Interviewer: What is the target, and where does the binder sit?

Designer: It is a Ruminococcus protein containing a vitamin B12-dependent methionine synthase activation domain. The binder, a nanobody, covers helices and adjoining loops where hydrophobic side chains lie among charged ones. All structures and outcomes here are computed from models of the interface, not measured.

Interviewer: The target sequence is: MSPSICLSPLDRSETLRYLGMTEAAADDAFLSRLDACEAKLLRHATPRYTYCILPLTRTESVLYADTLLLEGNDIRQHLEGCDRAVLMAATLGTSVDVLIDRTQKRDMTNALLMDALANTAIEQVCDKAEQRIQETMPNRYFTWRFSPGYGDFPISEQPNLLAHLNAARQVGIITTETYLMNPRKSVSAIFGCAHHPLPKRRQGCSICKMRETCAFRKKGAHCGGTT

The starting nanobody, numbered sequentially like the target, is: QVQLQESGGGLVQAGGSLRLSCAASGRTDSIYLMGWYRQAPGKEREFVATIFNDGITLYADSVKGRFTISRDNAKNTVYLQMNSLKPEDTAVYYCAAIVDFRSYPGGPGRLYLYWGQGTQVTVSS

Predicted starting complex, target first:
């Protein structure tokens, strides 16, 4: 079963943050252009998600979600105190990719705006999916989404995570030979589940695999995402 | 990967002018837009100006009419002409670029802001 999501209006401040802007810096003409891009994007989006809930088994050196080996210290720390993990994949569908690609050939600015809006949209899909999943498990506590390629959690785990979800069949998400996803506006993630309260979310820059090459850190700036 | 190098900062009297430059190198064909930000002591980094690939420019209200952003596509360089400078313009000025990471590992493509090292602009009264 691949449940669908109804998208609400997209967070304008979050979208502008992807562009390095605040809402105060954008004039009315730019905001009207952004609104038009949003309307077009939402007409092309077909949001879907799939998930499964797996028991966690750990030794001092190894962590499994069912039969899925979870490599890395960062994912091990992220799931500390959890007895289960939720695997999840979500997508906006292929029509969003086609829209952005066609727009890029004619209007690079609108393509950039749609790309930023799509990032906001897929995060809304994931937030709504998580809420629905959490409602099926009352009296439980959850961590936040953690994806392959973040920290020392290898991107090479992406195909294994998606295969465990049967994501190709359920939501049409496949991987390339470089472990990237198609459709492009897709998310794969793991988050933890426990019977007790868990520590609150931490700043994302400390676990970013790209932190060594990311100019944000050298200037004290934030990479987009998890604040 | 993209690398950004700022130049042109310095000390100038109020009412004066400076021209900042930012040269981009590396995978410059993936840059969507470039812009300028600034951070004064004890304040958060704030947006100054940006230029899109189609030439559209946006400015913070505090600099409109005084600053002009432009680019030279042949040199992958963006300029900030700063006229009628005020002491309030004193800050470290950072060049930033948005790069298309449409297939970022583990998630949707991210638009990354790449930053330069910064160049100090000091406007004396």
């Amino acid at each position: 079963m691949s449940p669908s999501i109804c998208l609400s209006p997209l967070d304008r401040s979050e979208t502008l943050r992807y562009l390095g802007m605040t809402e105060a810096a954008a004039d009315d003409a730019f905001l009207s252009r952004l609104d038009a891009c949003e309307a077009k994007l939402l007409r092309h989006a077909t949001p879907r998600y799939t998930y499964c809930i797996l028991p966690l088994t750990r030794t001092e050196s190894v962590l499994y979600a069912d039969t899925l080996l979870l490599e890395g210290n960062d994912i091990r720390q992220h799931l500390e105190g959890c007895d289960r993990a939720v695997l999840m994949a979500a997508t906006l569908g292929t029509s969003v990719d086609v829209l952005i690609d066609r727009t890029q050939k004619r209007d690079m600015t609108n393509a950039l705006l749609m790309d930023a809006l799509a990032n906001t949209a897929i995060e809304q899909v994931c937030d709504k999916a998580e809420q629905r999943i959490q409602e099926t498990m009352p009296n439980r506590y959850f961590t936040w989404r953690f994806s392959p390629g973040y920290g020392d959690f290898p991107i090479s785990e992406q195909p294994n995570l998606l295969a465990h979800l049967n994501a190709a069949r359920q939501v049409g998400i496949i991987t390339t030979e470089t472990y990237l996803m198609n459709p492009r506006k897709s998310v794969s993630a793991i988050f933890g589940c426990a019977h007790h309260p868990l520590p609150k979310r931490r700043q994302g820059c400390s676990i970013c695999k790209m932190r060594e090459t990311c100019a944000f850190r050298k200037k004290g700036a934030h990479c987009g995402g998890t604040t | 990967q993209v690398q950004l190098q700022e130049s042109g900062g310095g000390l100038v009297q109020a009412g004066g002018s400076l021209r900042l430059s930012c040269a981009a190198s590396g995978r410059t064909d993936s840059i969507y837009l470039m812009g300028w930000y600034r951070q004064a002591p004890g304040k958060e980094r704030e947006f100054v100006a940006t230029i899109f690939n189609d030439g559209i420019t946006l400015y913070a209200d505090s600099v409109k009419g005084r600053f002009t952003i432009s680019r030279d596509n042949a040199k992958n360089t963006v300029y900030l002409q700063m006229n009628s400078l005020k002491p309030e313009d004193t800050a470290v000025y950072y060049c930033a670029a948005i790069v298309d990471f449409r297939s970022y590992p583990g998630g949707p493509g991210r638009l990354y802001l790449y930053w330069g090292q910064g160049t100090q602009v000091t406007v004396s009264s």

What does Leu113→Phe do in the binder's CDR3 loop?

Designer: Leu113 has no consistent partner. The swap is predicted to be advantageous, and this mutant becomes the reference, the design that further swaps build on. Phe113 rests against target Gly20 and Ala215 and forms a backbone hydrogen bond with Thr213. The ring probably fills space that leucine leaves open.

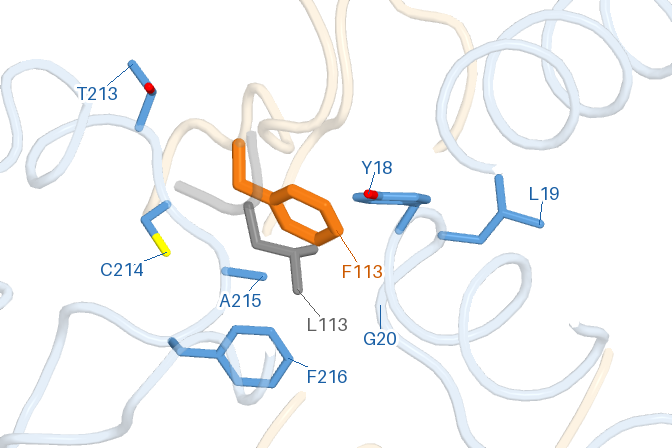
Leu113→Phe near target Gly20, Thr213 and Ala215, with the old side chain gray, the new one orange and target residues blue. These views use one predicted model apiece and draw its polar contacts as dashes; a bond that most other predictions lack is treated as absent in the text.

Interviewer: And Asp54→Thr, in CDR2?

Designer: Asp54 forms a salt bridge with target Arg33 and a hydrogen bond with Thr109, though it lies near the like-charged Asp107. Computed binding goes down sharply. The binder shifts, and Thr54 only grazes target Met108. Aspartate's polar bonds seem to outweigh any repulsion.

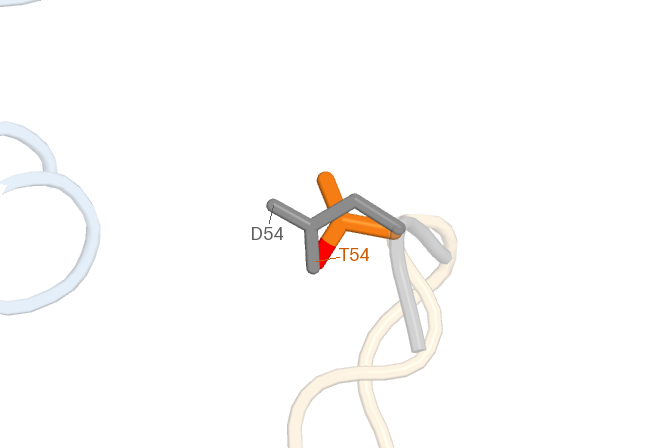
Asp54→Thr, with the old binder laid onto the new pose.

Interviewer: What about Gly107→Asp/Leu111→Lys, both in CDR3?

Designer: Gly107 skims target Met181, Ser186 and Val187, while Leu111 leans on target Tyr18. The pair is predicted to be tolerated, without gain, so the reference stays. In a shifted pose, Asp107 meets target Ile155 and Leu180, and Lys111 just reaches target Glu212. Contacts gained and lost may balance.

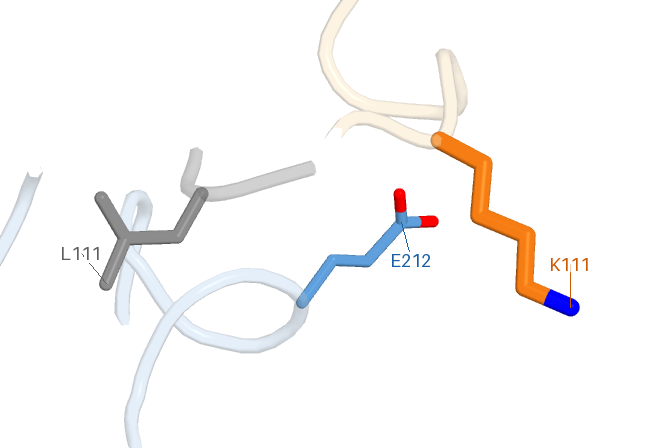
Leu111→Lys near target Glu212, with the old binder laid onto the new pose.

Interviewer: How does Gly107→Tyr fare?

Designer: It replaces the same lightly touching glycine, and computed binding is about level, so it is not kept. Tyr107 hydrogen-bonds to target Glu123 and Arg145 and lies against Tyr150 and Val187. These contacts don't explain the lack of benefit.

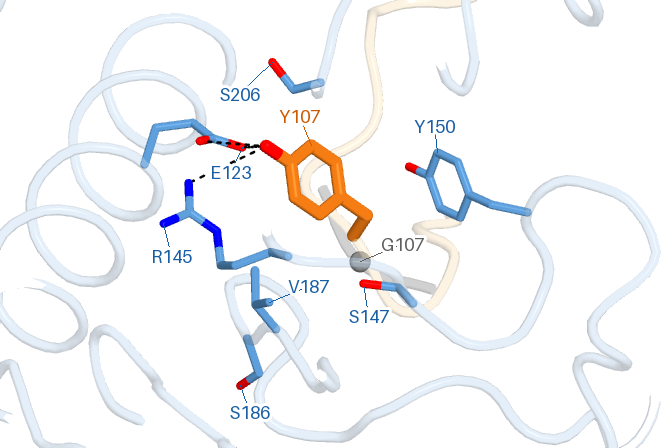
Gly107→Tyr among target Glu123, Arg145, Tyr150 and Val187.

Interviewer: What happens with Phe52→His/Asp54→Tyr in CDR2?

Designer: Phe52 sits against target Phe30, Thr109 and Leu112, and Asp54 pairs with target Arg33. This mutant is predicted to be severely damaging. The nanobody docks differently, with His52 keeping only target Leu112 and Tyr54 brushing target Met108. Both lost hydrophobic packing and the lost salt bridge could contribute.

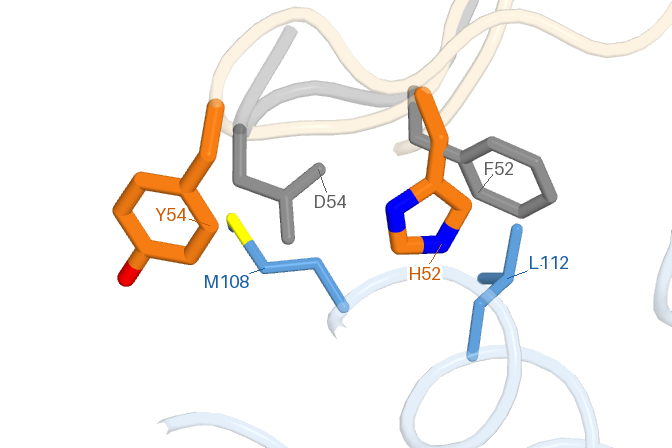
Phe52→His/Asp54→Tyr near target Met108 and Leu112, with the old binder laid onto the new pose.

Interviewer: And Tyr104→Arg/Phe113→Val in CDR3?

Designer: Tyr104 touches target Met210, and Phe113 touches target Gly20, Thr213 and Ala215. Computed binding goes far down. No reliable pose emerges, so new contacts can't be read. Losing either aromatic ring might be responsible.

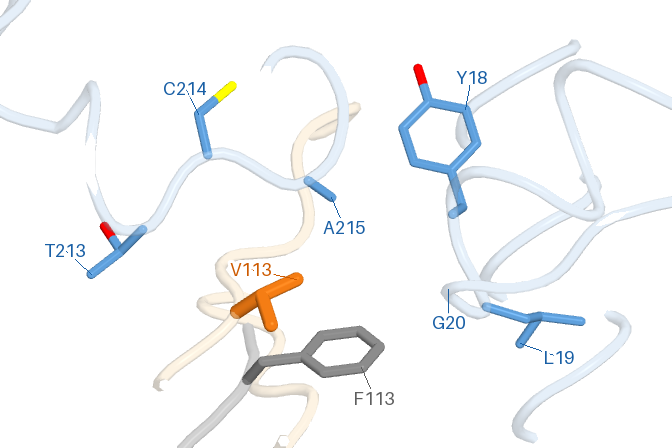
Phe113→Val near target Gly20, Thr213 and Ala215.

Interviewer: What about Leu58→Asp/Leu111→Lys?

Designer: Leu58, in CDR2, covers target Met21 and Phe30, and Leu111 contacts target Tyr18. The pair is predicted to be highly damaging, and the binder's placement is uncertain. Since Lys111 is tolerated alongside Asp107, suspicion falls on Asp58, whose charge would suit that hydrophobic patch poorly, but this mutant doesn't isolate it.

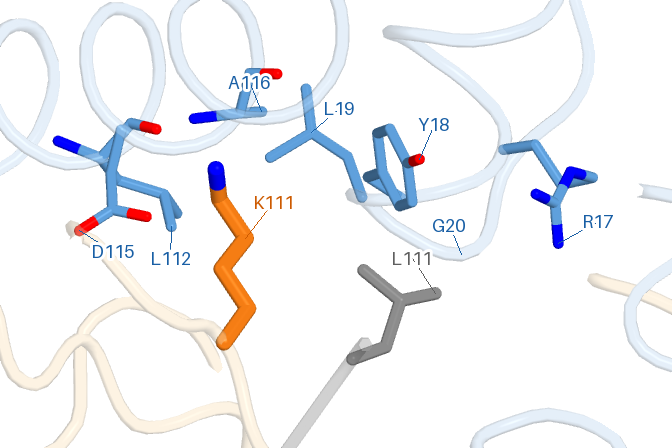
Leu111→Lys near target Tyr18, Leu112 and Asp115, with the mutant laid onto the earlier design's pose.

Interviewer: What does Phe113→Val do alone?

Designer: It removes the ring lying on target Gly20 and Ala215, and computed binding goes down steeply. Val113 scarcely reaches target Thr213 and Ala215, and the backbone hydrogen bond is gone. Valine is probably too short. This swap could suffice to explain the Tyr104→Arg/Phe113→Val result, leaving the arginine's effect unknown.

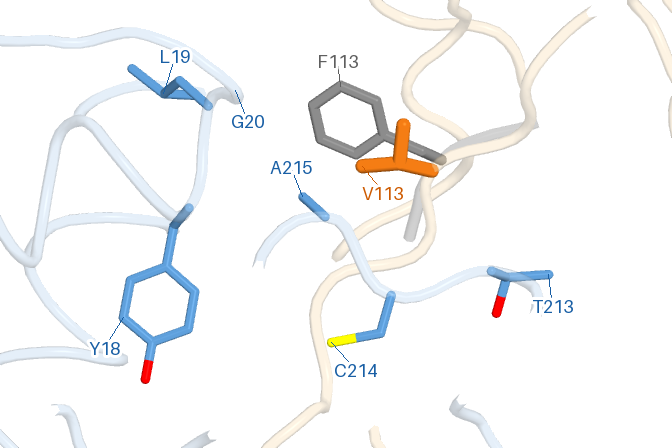
Phe113→Val beside target Leu19, Gly20, Thr213 and Ala215.

Interviewer: And Asp54→Ser?

Designer: Asp54 bonds to target Arg33 and Thr109 in the reference. Serine is predicted to be strongly damaging. It makes only glancing contact with target Met108, the pose shifts, and binder Tyr32 leaves target Gln104, Met108 and Leu112. As with threonine, a hydroxyl apparently can't replace the carboxylate.

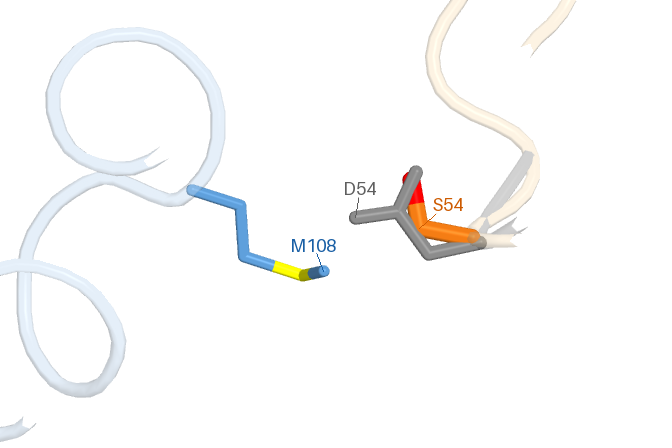
Asp54→Ser near target Met108, with the old binder laid onto the new pose.

Interviewer: How about Asn53→Trp/Asp54→Gln?

Designer: Asn53 rests on target Met108, next to Asp54 and its salt bridge. Computed binding goes down a long way. In a different pose, Trp53 finds no lasting partner and Gln54 lies on target Met108. The missing negative charge is a plausible cause, though tryptophan's bulk may add to it.

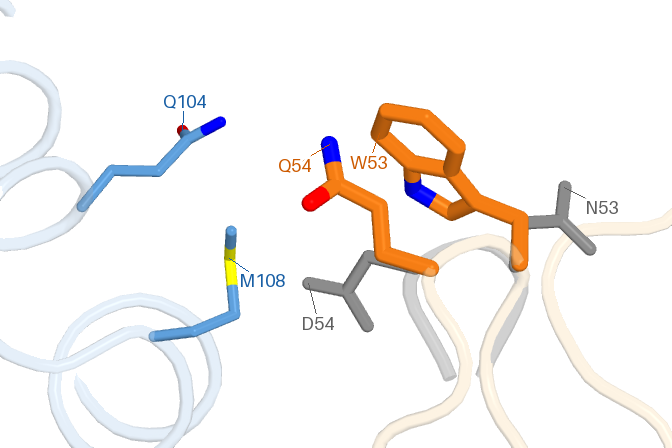
Asn53→Trp/Asp54→Gln near target Gln104 and Met108, with the old binder laid onto the new pose.

Interviewer: What comes of Arg110→Lys/Phe113→Val?

Designer: Arg110, in CDR3, lightly touches target Tyr18, Asn119 and Tyr150, while Phe113 covers target Gly20 and Ala215. The combination is predicted to be very damaging. The binder shifts, and neither new residue holds a contact. Val113 is costly enough alone that this says little about lysine.

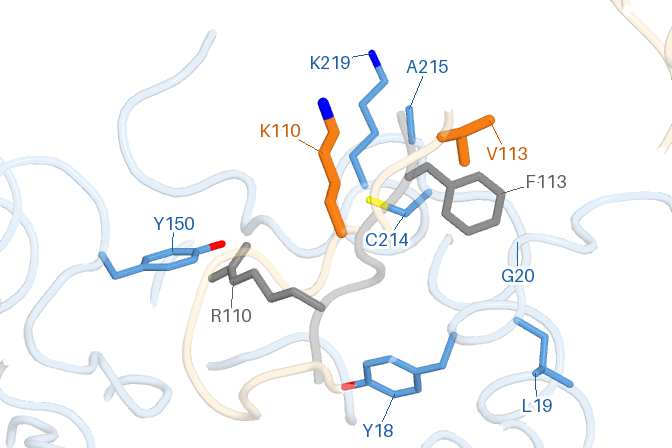
Arg110→Lys/Phe113→Val with target Tyr18, Gly20, Tyr150 and Ala215.

Interviewer: And Asn53→Tyr/Leu111→Ile?

Designer: The old residues contact target Met108 and Tyr18, respectively. Computed binding goes up, and this mutant becomes the reference, retaining Phe113. Tyr53 stays on target Met108, while Ile111 reaches target Leu112 and Ala116 as well as Tyr18. Binder Ile98 and Phe101 also gain target Leu112, although Ile98 leaves target Leu19 and Phe113 loses its backbone hydrogen bond. Fuller hydrophobic packing may explain the gain, but neither swap can take sole credit.

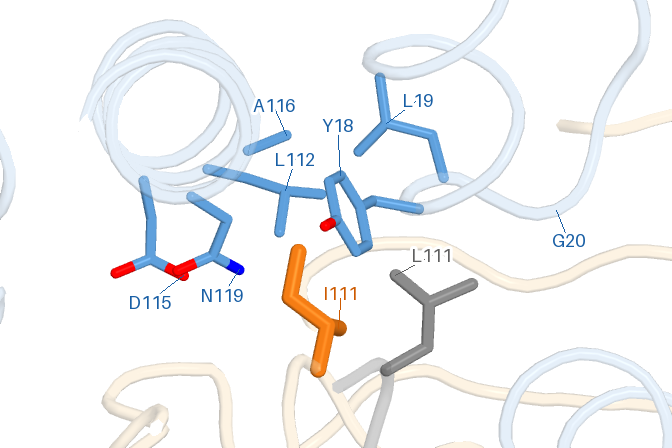
Leu111→Ile among target Tyr18, Leu112 and Ala116.

Interviewer: What does Arg110→Trp do?

Designer: In this reference, Arg110 hydrogen-bonds to target Tyr18 and forms a salt bridge with Glu123. The swap is predicted to be tolerated, with no advantage, and is not carried forward. Trp110 settles against target Cys208, and binder Pro108 gains target Glu123. New packing may offset the lost polar bonds.

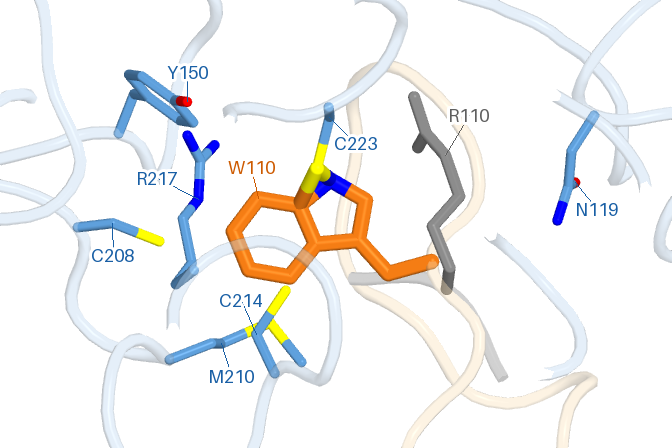
Arg110→Trp near target Tyr150, Cys208 and Met210.

Interviewer: And Ile31→Leu, in CDR1?

Designer: Ile31 only brushes target Met108. Computed binding is essentially unchanged, and the reference stands. Leu31 makes the same faint contact, so the side chain's branching probably matters little at this edge.

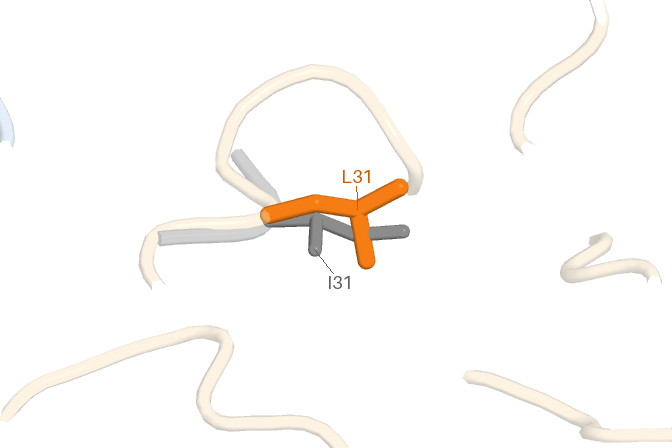
Ile31→Leu, with no target residue close enough to be drawn.

Interviewer: What about Gly107→Met?

Designer: Gly107 now just skims target Tyr150. Computed binding goes down, so glycine stays. Met107 presses against that tyrosine and nearby loop residues gain contacts, but binder Phe101 loses target Ile100 and binder Ile111 loses target Leu112. That may be a poor trade. Size alone is an unlikely reason, since tyrosine is tolerated here in the earlier reference.

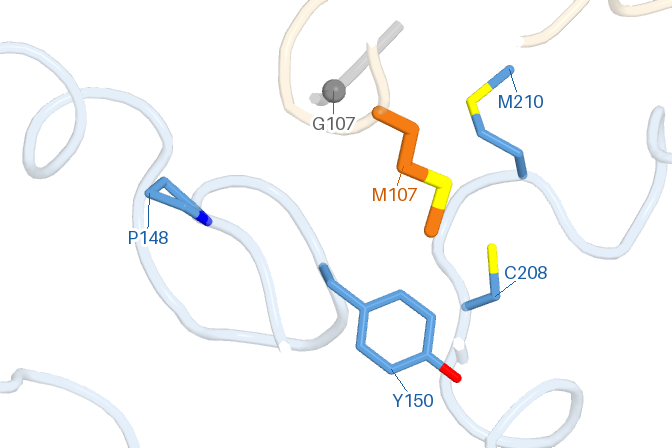
Gly107→Met near target Pro148, Tyr150, Cys208 and Met210.

Interviewer: Which design comes out best overall?

Designer: The one carrying Asn53→Tyr/Leu111→Ile/Leu113→Phe. Its computed binding is far better than the starting nanobody's, and its interface is predicted with confidence.

Its sequence is: QVQLQESGGGLVQAGGSLRLSCAASGRTDSIYLMGWYRQAPGKEREFVATIFYDGITLYADSVKGRFTISRDNAKNTVYLQMNSLKPEDTAVYYCAAIVDFRSYPGGPGRIYFYWGQGTQVTVSS

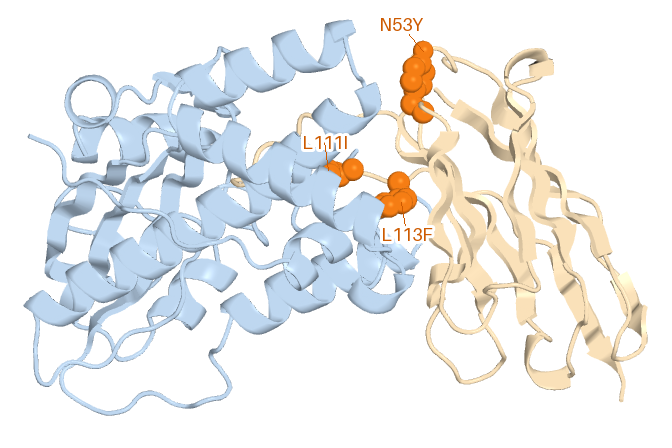
The whole final complex, with the target pale blue, the binder pale orange and the side chains from Asn53→Tyr/Leu111→Ile/Leu113→Phe as orange spheres.

Interviewer: So what does this target want from a binder?

Designer: The predictions favor aspartate at binder position 54, facing target Arg33 and Thr109, and phenylalanine at 113, over target Leu19 and Gly20. They also favor Tyr53 and Ile111 as a pair, the first on target Met108 and the second among target Tyr18, Leu112 and Ala116. Binder Phe52 and Leu58 cover target Met21 and Phe30 and probably need to stay hydrophobic, though that evidence comes from double swaps.

They argue against removing the charge at 54, shortening 113 to valine or placing methionine at 107. Binder positions 31, 107 and 110 accept some changes without benefit, so added contacts alone are no assurance of better predicted binding.